Antibody Fv designs against a molybdopterin synthase sulfur carrier subunit from Planctomycetota

Target sequence: MVVQVLLFGPQARLVGSPSLPVEILEDRITAARVLATLAESVPQLAASLPASRLAVNHEFAESHTPIKPGDEVALIGMVSGG

Starting Fv, numbered sequentially along each chain: VH: QVQLVQSGAEVKKPGSSVKVSCKASGGTFKDFLFSWVRQAPGQGLEWMGWIDPLIDLANYAQKFQGRVIITADESSNTAYMELNSLKSEDTAVYYCAKATVRFSRDYYFVHVPASDIWGQGTMVTVSS VL: DIVLTQTPLSLPVSLGDQASISCRSSQSLVDYDGNNALHWYLQKPGQSPKLLIYKASNRYSGVPDRFSGSGSGTDFTLKISRVEAEDLGVYFCSQNLDVLSITFGAGTKLELK

All structures and binding effects here are computed, not measured.

Design 1. Heavy L54M and D56W change CDR-H2, where Leu54 lies against target Arg53, Phe60 and Glu62, and Asp56 grazes target Ser63. In this variant, the predicted bond with the target is weaker than in the running best, the starting Fv. Trp56 reaches Glu62, but Met54 loses Arg53 and only skims the other two. Branched leucine may fill this patch better than flexible methionine.

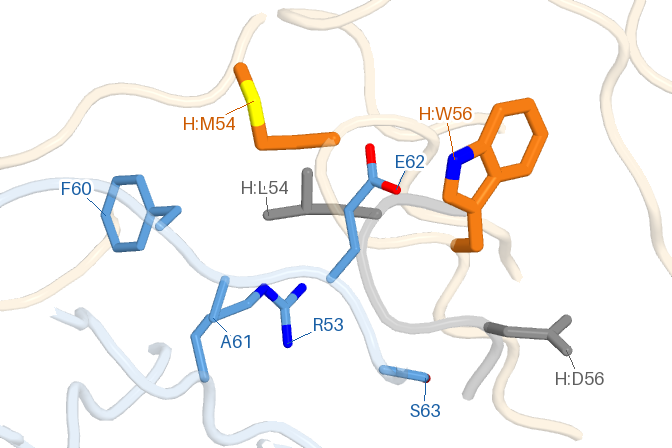
Heavy L54M and D56W near target Arg53, Phe60 and Glu62, with old side chains gray, new ones orange and target residues blue. Dashes in these pictures mark polar contacts in a single prediction; some don't hold up in repeat predictions, and the text doesn't count them.

Design 2. Heavy Y108N and V110Y alter CDR-H3. Tyr108 rests on target Phe8, while Val110 contacts target Phe60 and Met78 and makes backbone hydrogen bonds with Gly77 and Val79. Predicted affinity sinks far below the running best. The model finds no reliable placement, so lost aromatic packing at 108 and crowding at 110 are only possibilities.

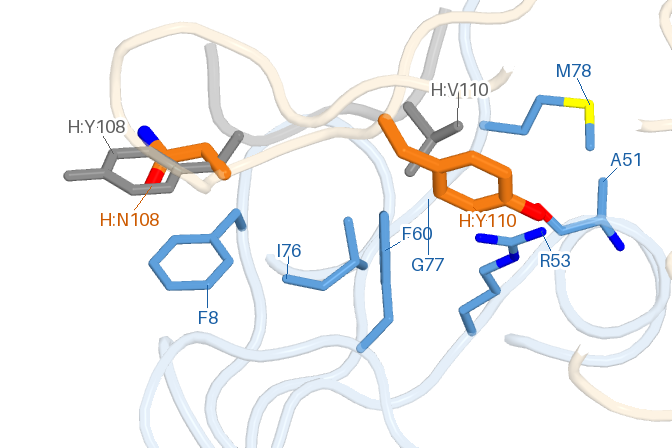
Heavy V110Y and Y108N with target Phe8, Phe60 and Met78.

Design 3. Light D31Q and V99Y replace a CDR-L1 aspartate hydrogen-bonded to target Ser80 and a CDR-L3 valine touching target Val79. Interaction with the target is predicted to be strongly disfavoured. The docking is too uncertain to read contacts from, though tyrosine may be too bulky for the valine's space.

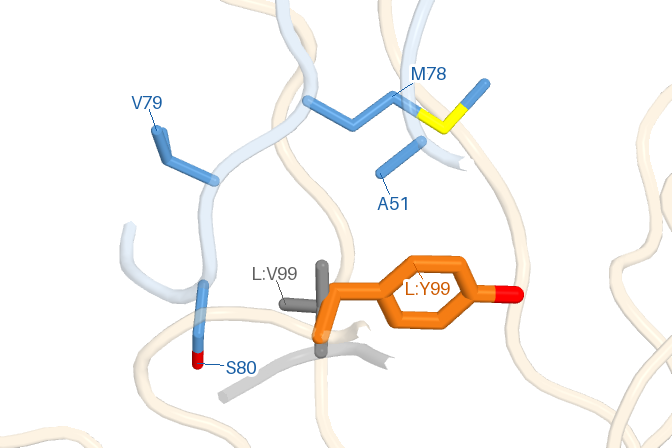
Light V99Y beside target Met78, Val79 and Ser80.

Design 4. Heavy W50L and D56Y replace the tryptophan resting on target Ala51 and the aspartate at the edge of target Ser63. The short version: likely much worse binding. Leu50 makes no lasting contact, Tyr56 adds none, and heavy His111 loses its hydrogen bond to target Ser80. Leucine probably lacks the reach of the broad indole ring.

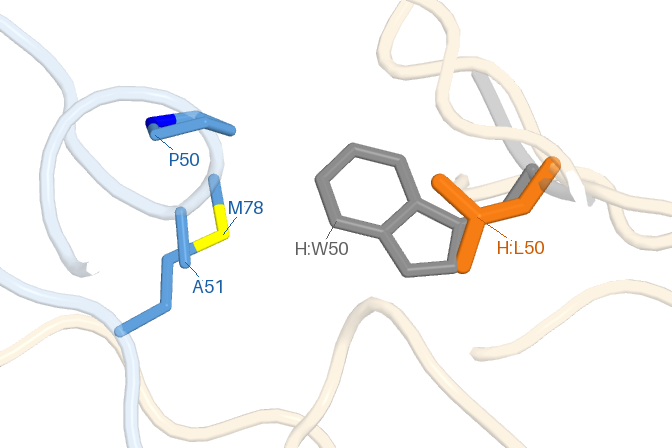
Heavy W50L with target Pro50, Ala51 and Met78.

Design 5. Heavy D52E comes with light L100Y. Asp52 forms a salt bridge with target Arg53 and touches Met78, while Leu100 covers target Pro50 and Ala51. In this model, the pair appears to leave the binder worse at binding. Glu52 loses the bridge, Tyr100 trades Pro50 for Met78, and the salt bridge from heavy Lys30 to target Glu62 also goes. Although CDR-H2 gains other contacts, the longer acid seems to miss the geometry needed for charge pairing.

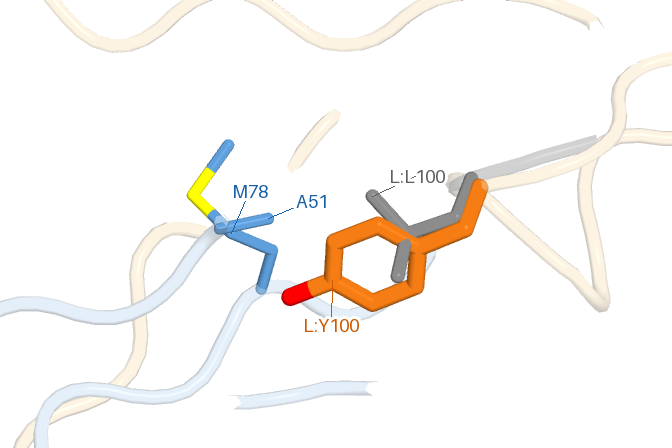
Light L100Y near target Ala51 and Met78, with the old binder laid onto the new pose.

Design 6. Heavy D56N neutralises the residue grazing target Ser63, and heavy V110I enlarges the one against target Phe60 and Met78. From what the model says, the pair likely enhances binding. Ile110 keeps both backbone hydrogen bonds and also reaches target Arg53 and Ile76, while Asn56 remains peripheral. One extra carbon plausibly fills a hydrophobic gap, although removing a negative charge near target Glu62 could also help. Both changes carry forward into the new running best.

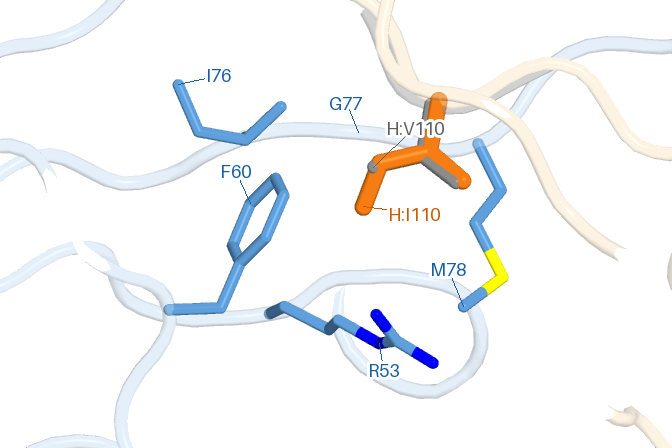
Heavy V110I among target Arg53, Phe60, Ile76 and Met78.

Design 7. Heavy H111G and P113G face the target's C-terminal tail. His111 lies along Val79, Gly81 and Gly82 and hydrogen-bonds to the Ser80 backbone, while Pro113 brushes the two glycines. The modelled bond with the target is far weaker than in the running best. Gly113 gains a backbone hydrogen bond to Gly81, but Gly111 hardly meets the tail. Two glycines probably make the loop too flexible.

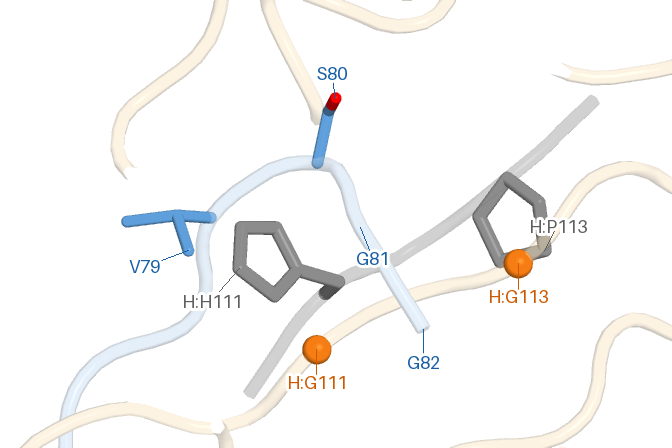
Heavy H111G and P113G along target Val79 to Gly82.

Design 8. Heavy H111L and V112N change that histidine and the valine that touches target Met78 and pairs its backbone with Val79 and Gly81. Affinity probably falls well below the running best in the model. Leu111 retains only the tail glycines, whereas Asn112 keeps the valine's contacts. A polar amide may be costly against nonpolar Met78, but the two effects cannot be separated.

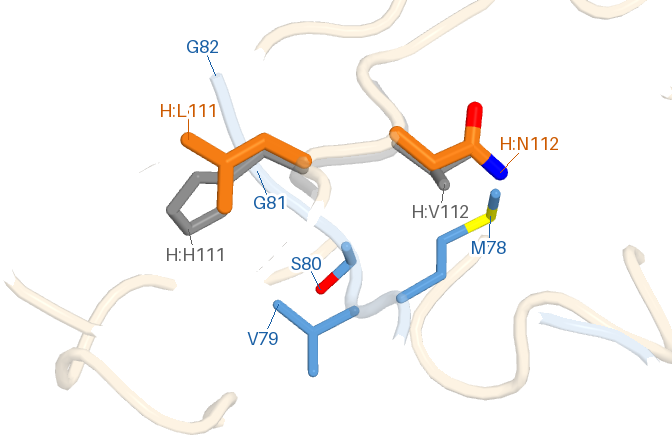
Heavy H111L and V112N along target Met78 to Gly82.

Design 9. Heavy I110V shortens the side chain touching target Arg53, Phe60, Ile76 and Met78, and heavy P113T replaces the proline beside the tail. Interaction with the target is expected to be disfavoured. Thr113 contacts target Gly82 and heavy Phe103 gains neighbours, but Val110 loses Arg53 and heavy His111 loses its hydrogen bond. Looser packing or a less rigid loop could be responsible.

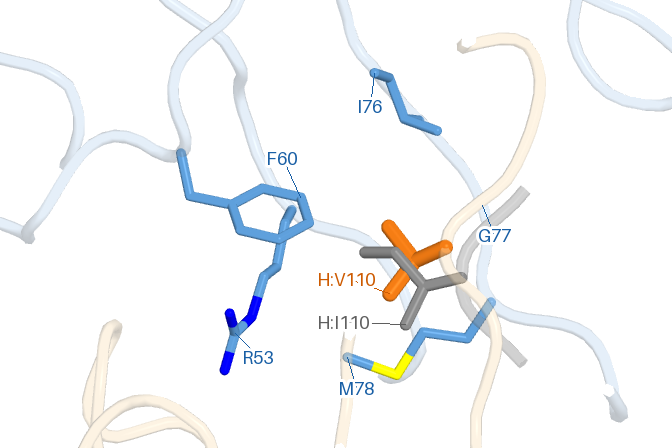
Heavy I110V with target Arg53, Phe60, Ile76 and Met78.

Design 10. Heavy V101E and Y108R put charges in CDR-H3, where Val101 just reaches target Arg53 and Tyr108 rests on target Phe8. In short, predicted binding is much worse. No trustworthy complex emerges to show why. As in design 2, an aromatic partner for Phe8 is gone, again alongside another change.

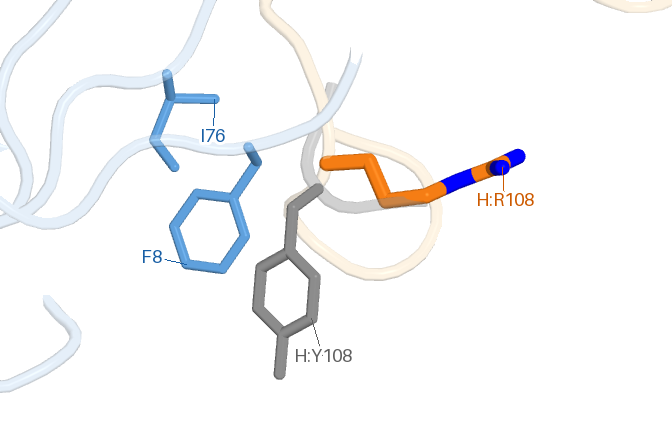
Heavy Y108R near target Phe8 and Ile76, with the variant laid onto the earlier design's pose.

Design 11. Heavy I55L and H111Y alter both loops. Ile55 contacts target Arg53 and makes a backbone hydrogen bond to Ser63, while His111 lines the target's tail. In this model, the binder appears better at binding the target. Leu55 keeps those contacts and adds target Leu35 and Glu62, perhaps because its branch sits farther from the backbone. Tyr111 still covers Val79, Gly81 and Gly82 without the Ser80 hydrogen bond, which therefore seems dispensable. This becomes the running best, with both changes kept.

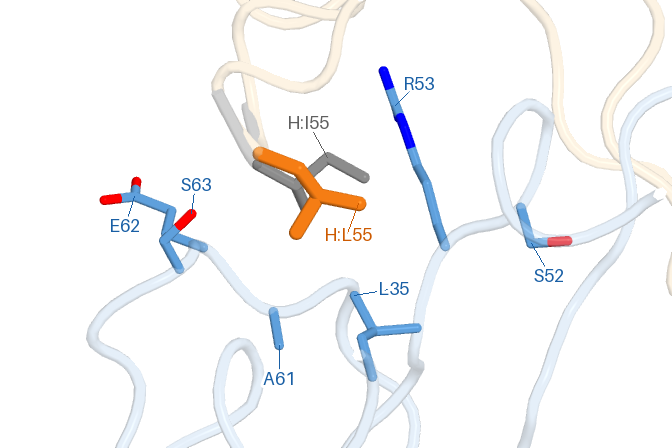
Heavy I55L among target Leu35, Arg53, Glu62 and Ser63.

Design 12. Heavy I110V and light V99A trim two hydrophobic residues: Ile110 against target Arg53, Phe60, Ile76 and Met78, and Val99 against target Met78, Val79 and Ser80. The model suggests that this greatly diminishes binding. Val110 keeps the same partners, but Ala99 loses Ser80 and light Leu100 leaves target Pro50. Light Asp31 gains a hydrogen bond to Ser80, which apparently cannot offset the thinner packing around Met78.

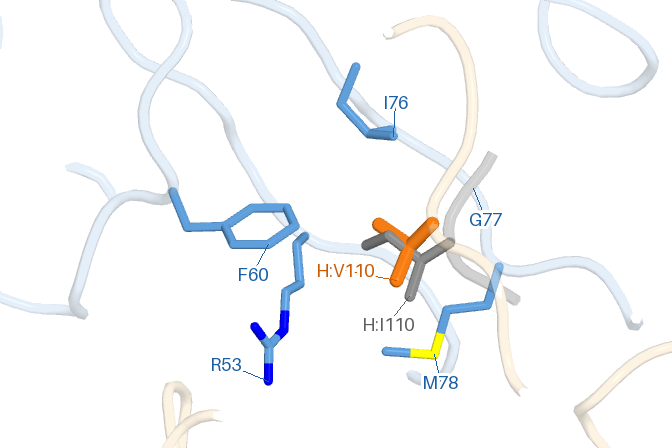
Heavy I110V beside target Phe60, Ile76 and Met78.

Design 13. Heavy I110V and Y111P change the isoleucine over target Phe60 and Met78 and the tyrosine along the tail. The computed bond with the target is much weaker than in the running best. Val110 holds its contacts, but Pro111 touches only target Gly81. Proline may strain a stretch whose flanking residues both pair with the target's backbone.

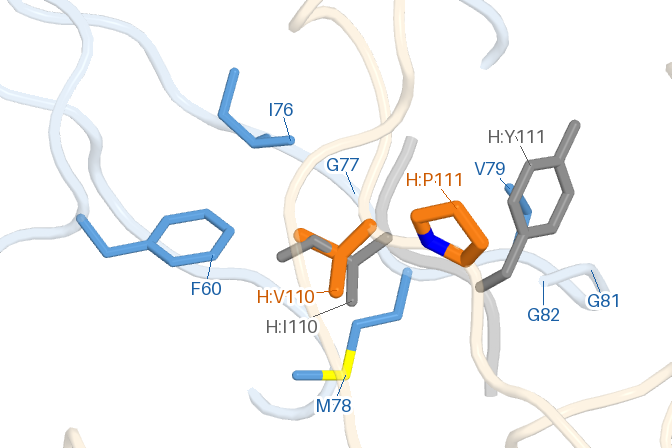
Heavy I110V and Y111P with target Phe60, Met78, Val79 and Gly81.

Design 14. Heavy A99G alters a CDR-H3 residue with no stable target contact, and heavy F109E replaces the ring against target Pro10 and Val79. Modelled affinity probably drops below the running best. Gly99 stays out of contact, Glu109 loses Pro10, and heavy Val112 loses its hydrogen bond to target Gly81. A carboxylate likely suits this nonpolar patch poorly, and glycine may loosen the loop's base.

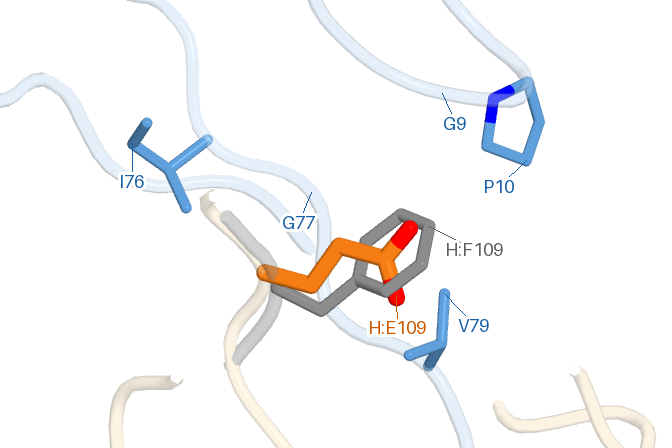
Heavy F109E near target Pro10 and Val79.

Design 15. Heavy Y111S removes the ring covering target Val79, Gly81 and Gly82, while light S101R changes a CDR-L3 residue that has no regular target partner. Interaction with the target is predicted to be essentially unaffected. Ser111 touches only Gly81, Arg101 finds no partner, and light Lys55 loses its hydrogen bond to target Gly82. The contacts do not explain this tolerance, but a ring at 111 is apparently not essential. The running best stays.

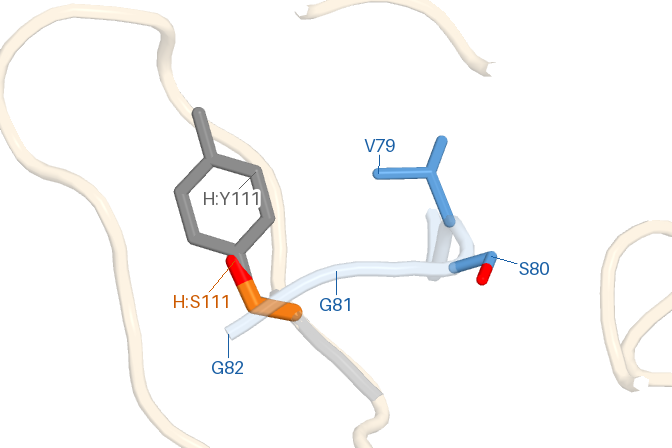
Heavy Y111S along target Val79 to Gly82.

Design 16. Heavy I110V and Y111G shrink the neighbours that cover the target's Phe60 patch and its tail. The short version: likely far worse binding. The Fv shifts, Val110 retains only target Ile76, and Gly111 merely brushes Met78. Heavy residues 110 and 112 both lose their backbone hydrogen bonds to the target. Since serine is tolerated at 111, glycine's flexibility may matter more than the missing ring.

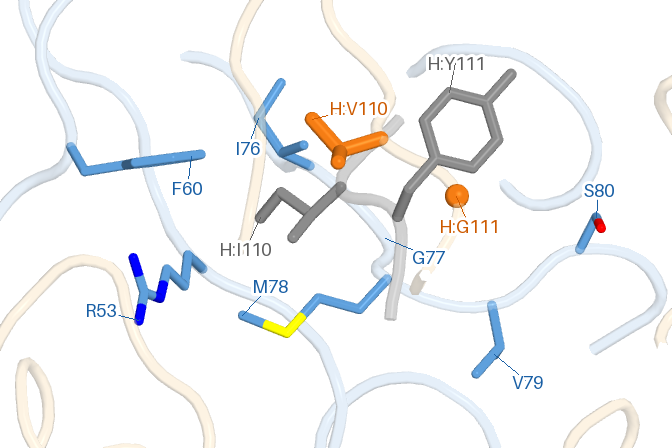
Heavy I110V and Y111G with target Phe60, Ile76, Met78 and Val79.

Design 11 is the best overall, with better predicted binding than the start and a confidently modelled interface. It carries heavy I55L, D56N, V110I and H111Y.

Final sequence: VH: QVQLVQSGAEVKKPGSSVKVSCKASGGTFKDFLFSWVRQAPGQGLEWMGWIDPLLNLANYAQKFQGRVIITADESSNTAYMELNSLKSEDTAVYYCAKATVRFSRDYYFIYVPASDIWGQGTMVTVSS VL: DIVLTQTPLSLPVSLGDQASISCRSSQSLVDYDGNNALHWYLQKPGQSPKLLIYKASNRYSGVPDRFSGSGSGTDFTLKISRVEAEDLGVYFCSQNLDVLSITFGAGTKLELK

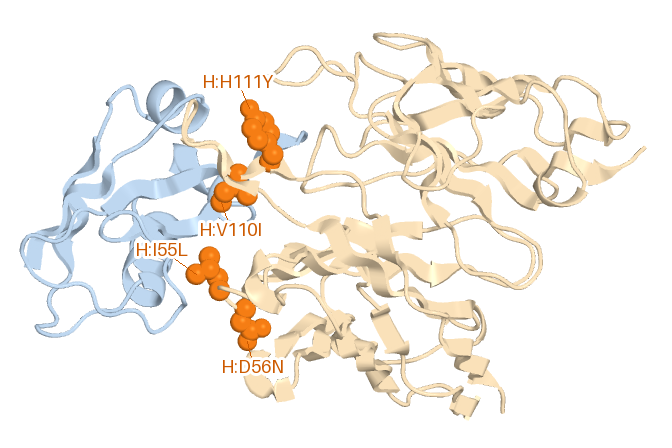
The final complex, with the target pale blue, the binder pale orange and side chains that differ from the start as orange spheres.

The predictions favour a CDR-H3 whose backbone pairs with target Gly77, Val79 and Gly81 through heavy 110 and 112. Around target Phe60, Ile76 and Met78 they favour branched hydrophobic side chains: isoleucine at heavy 110, and valine at heavy 112 and light 99. Aromatics at heavy 108 and 109 cover target Phe8 and Pro10. Heavy 111 accepts tyrosine, histidine or serine, while designs with glycine, proline or leucine there fare much worse.

In CDR-H2, the favoured set is Trp50 over target Ala51, Asp52 paired with target Arg53, and leucines at 54 and 55 against target Arg53 and Glu62. Heavy Lys30 supplies a second salt bridge, and light Leu100 covers target Pro50 and Ala51. The model argues against charged or polar groups on the nonpolar patches, tyrosine at heavy 110 or light 99, and added glycines in CDR-H3. Every change is tested in a pair, so each single-position preference remains an inference.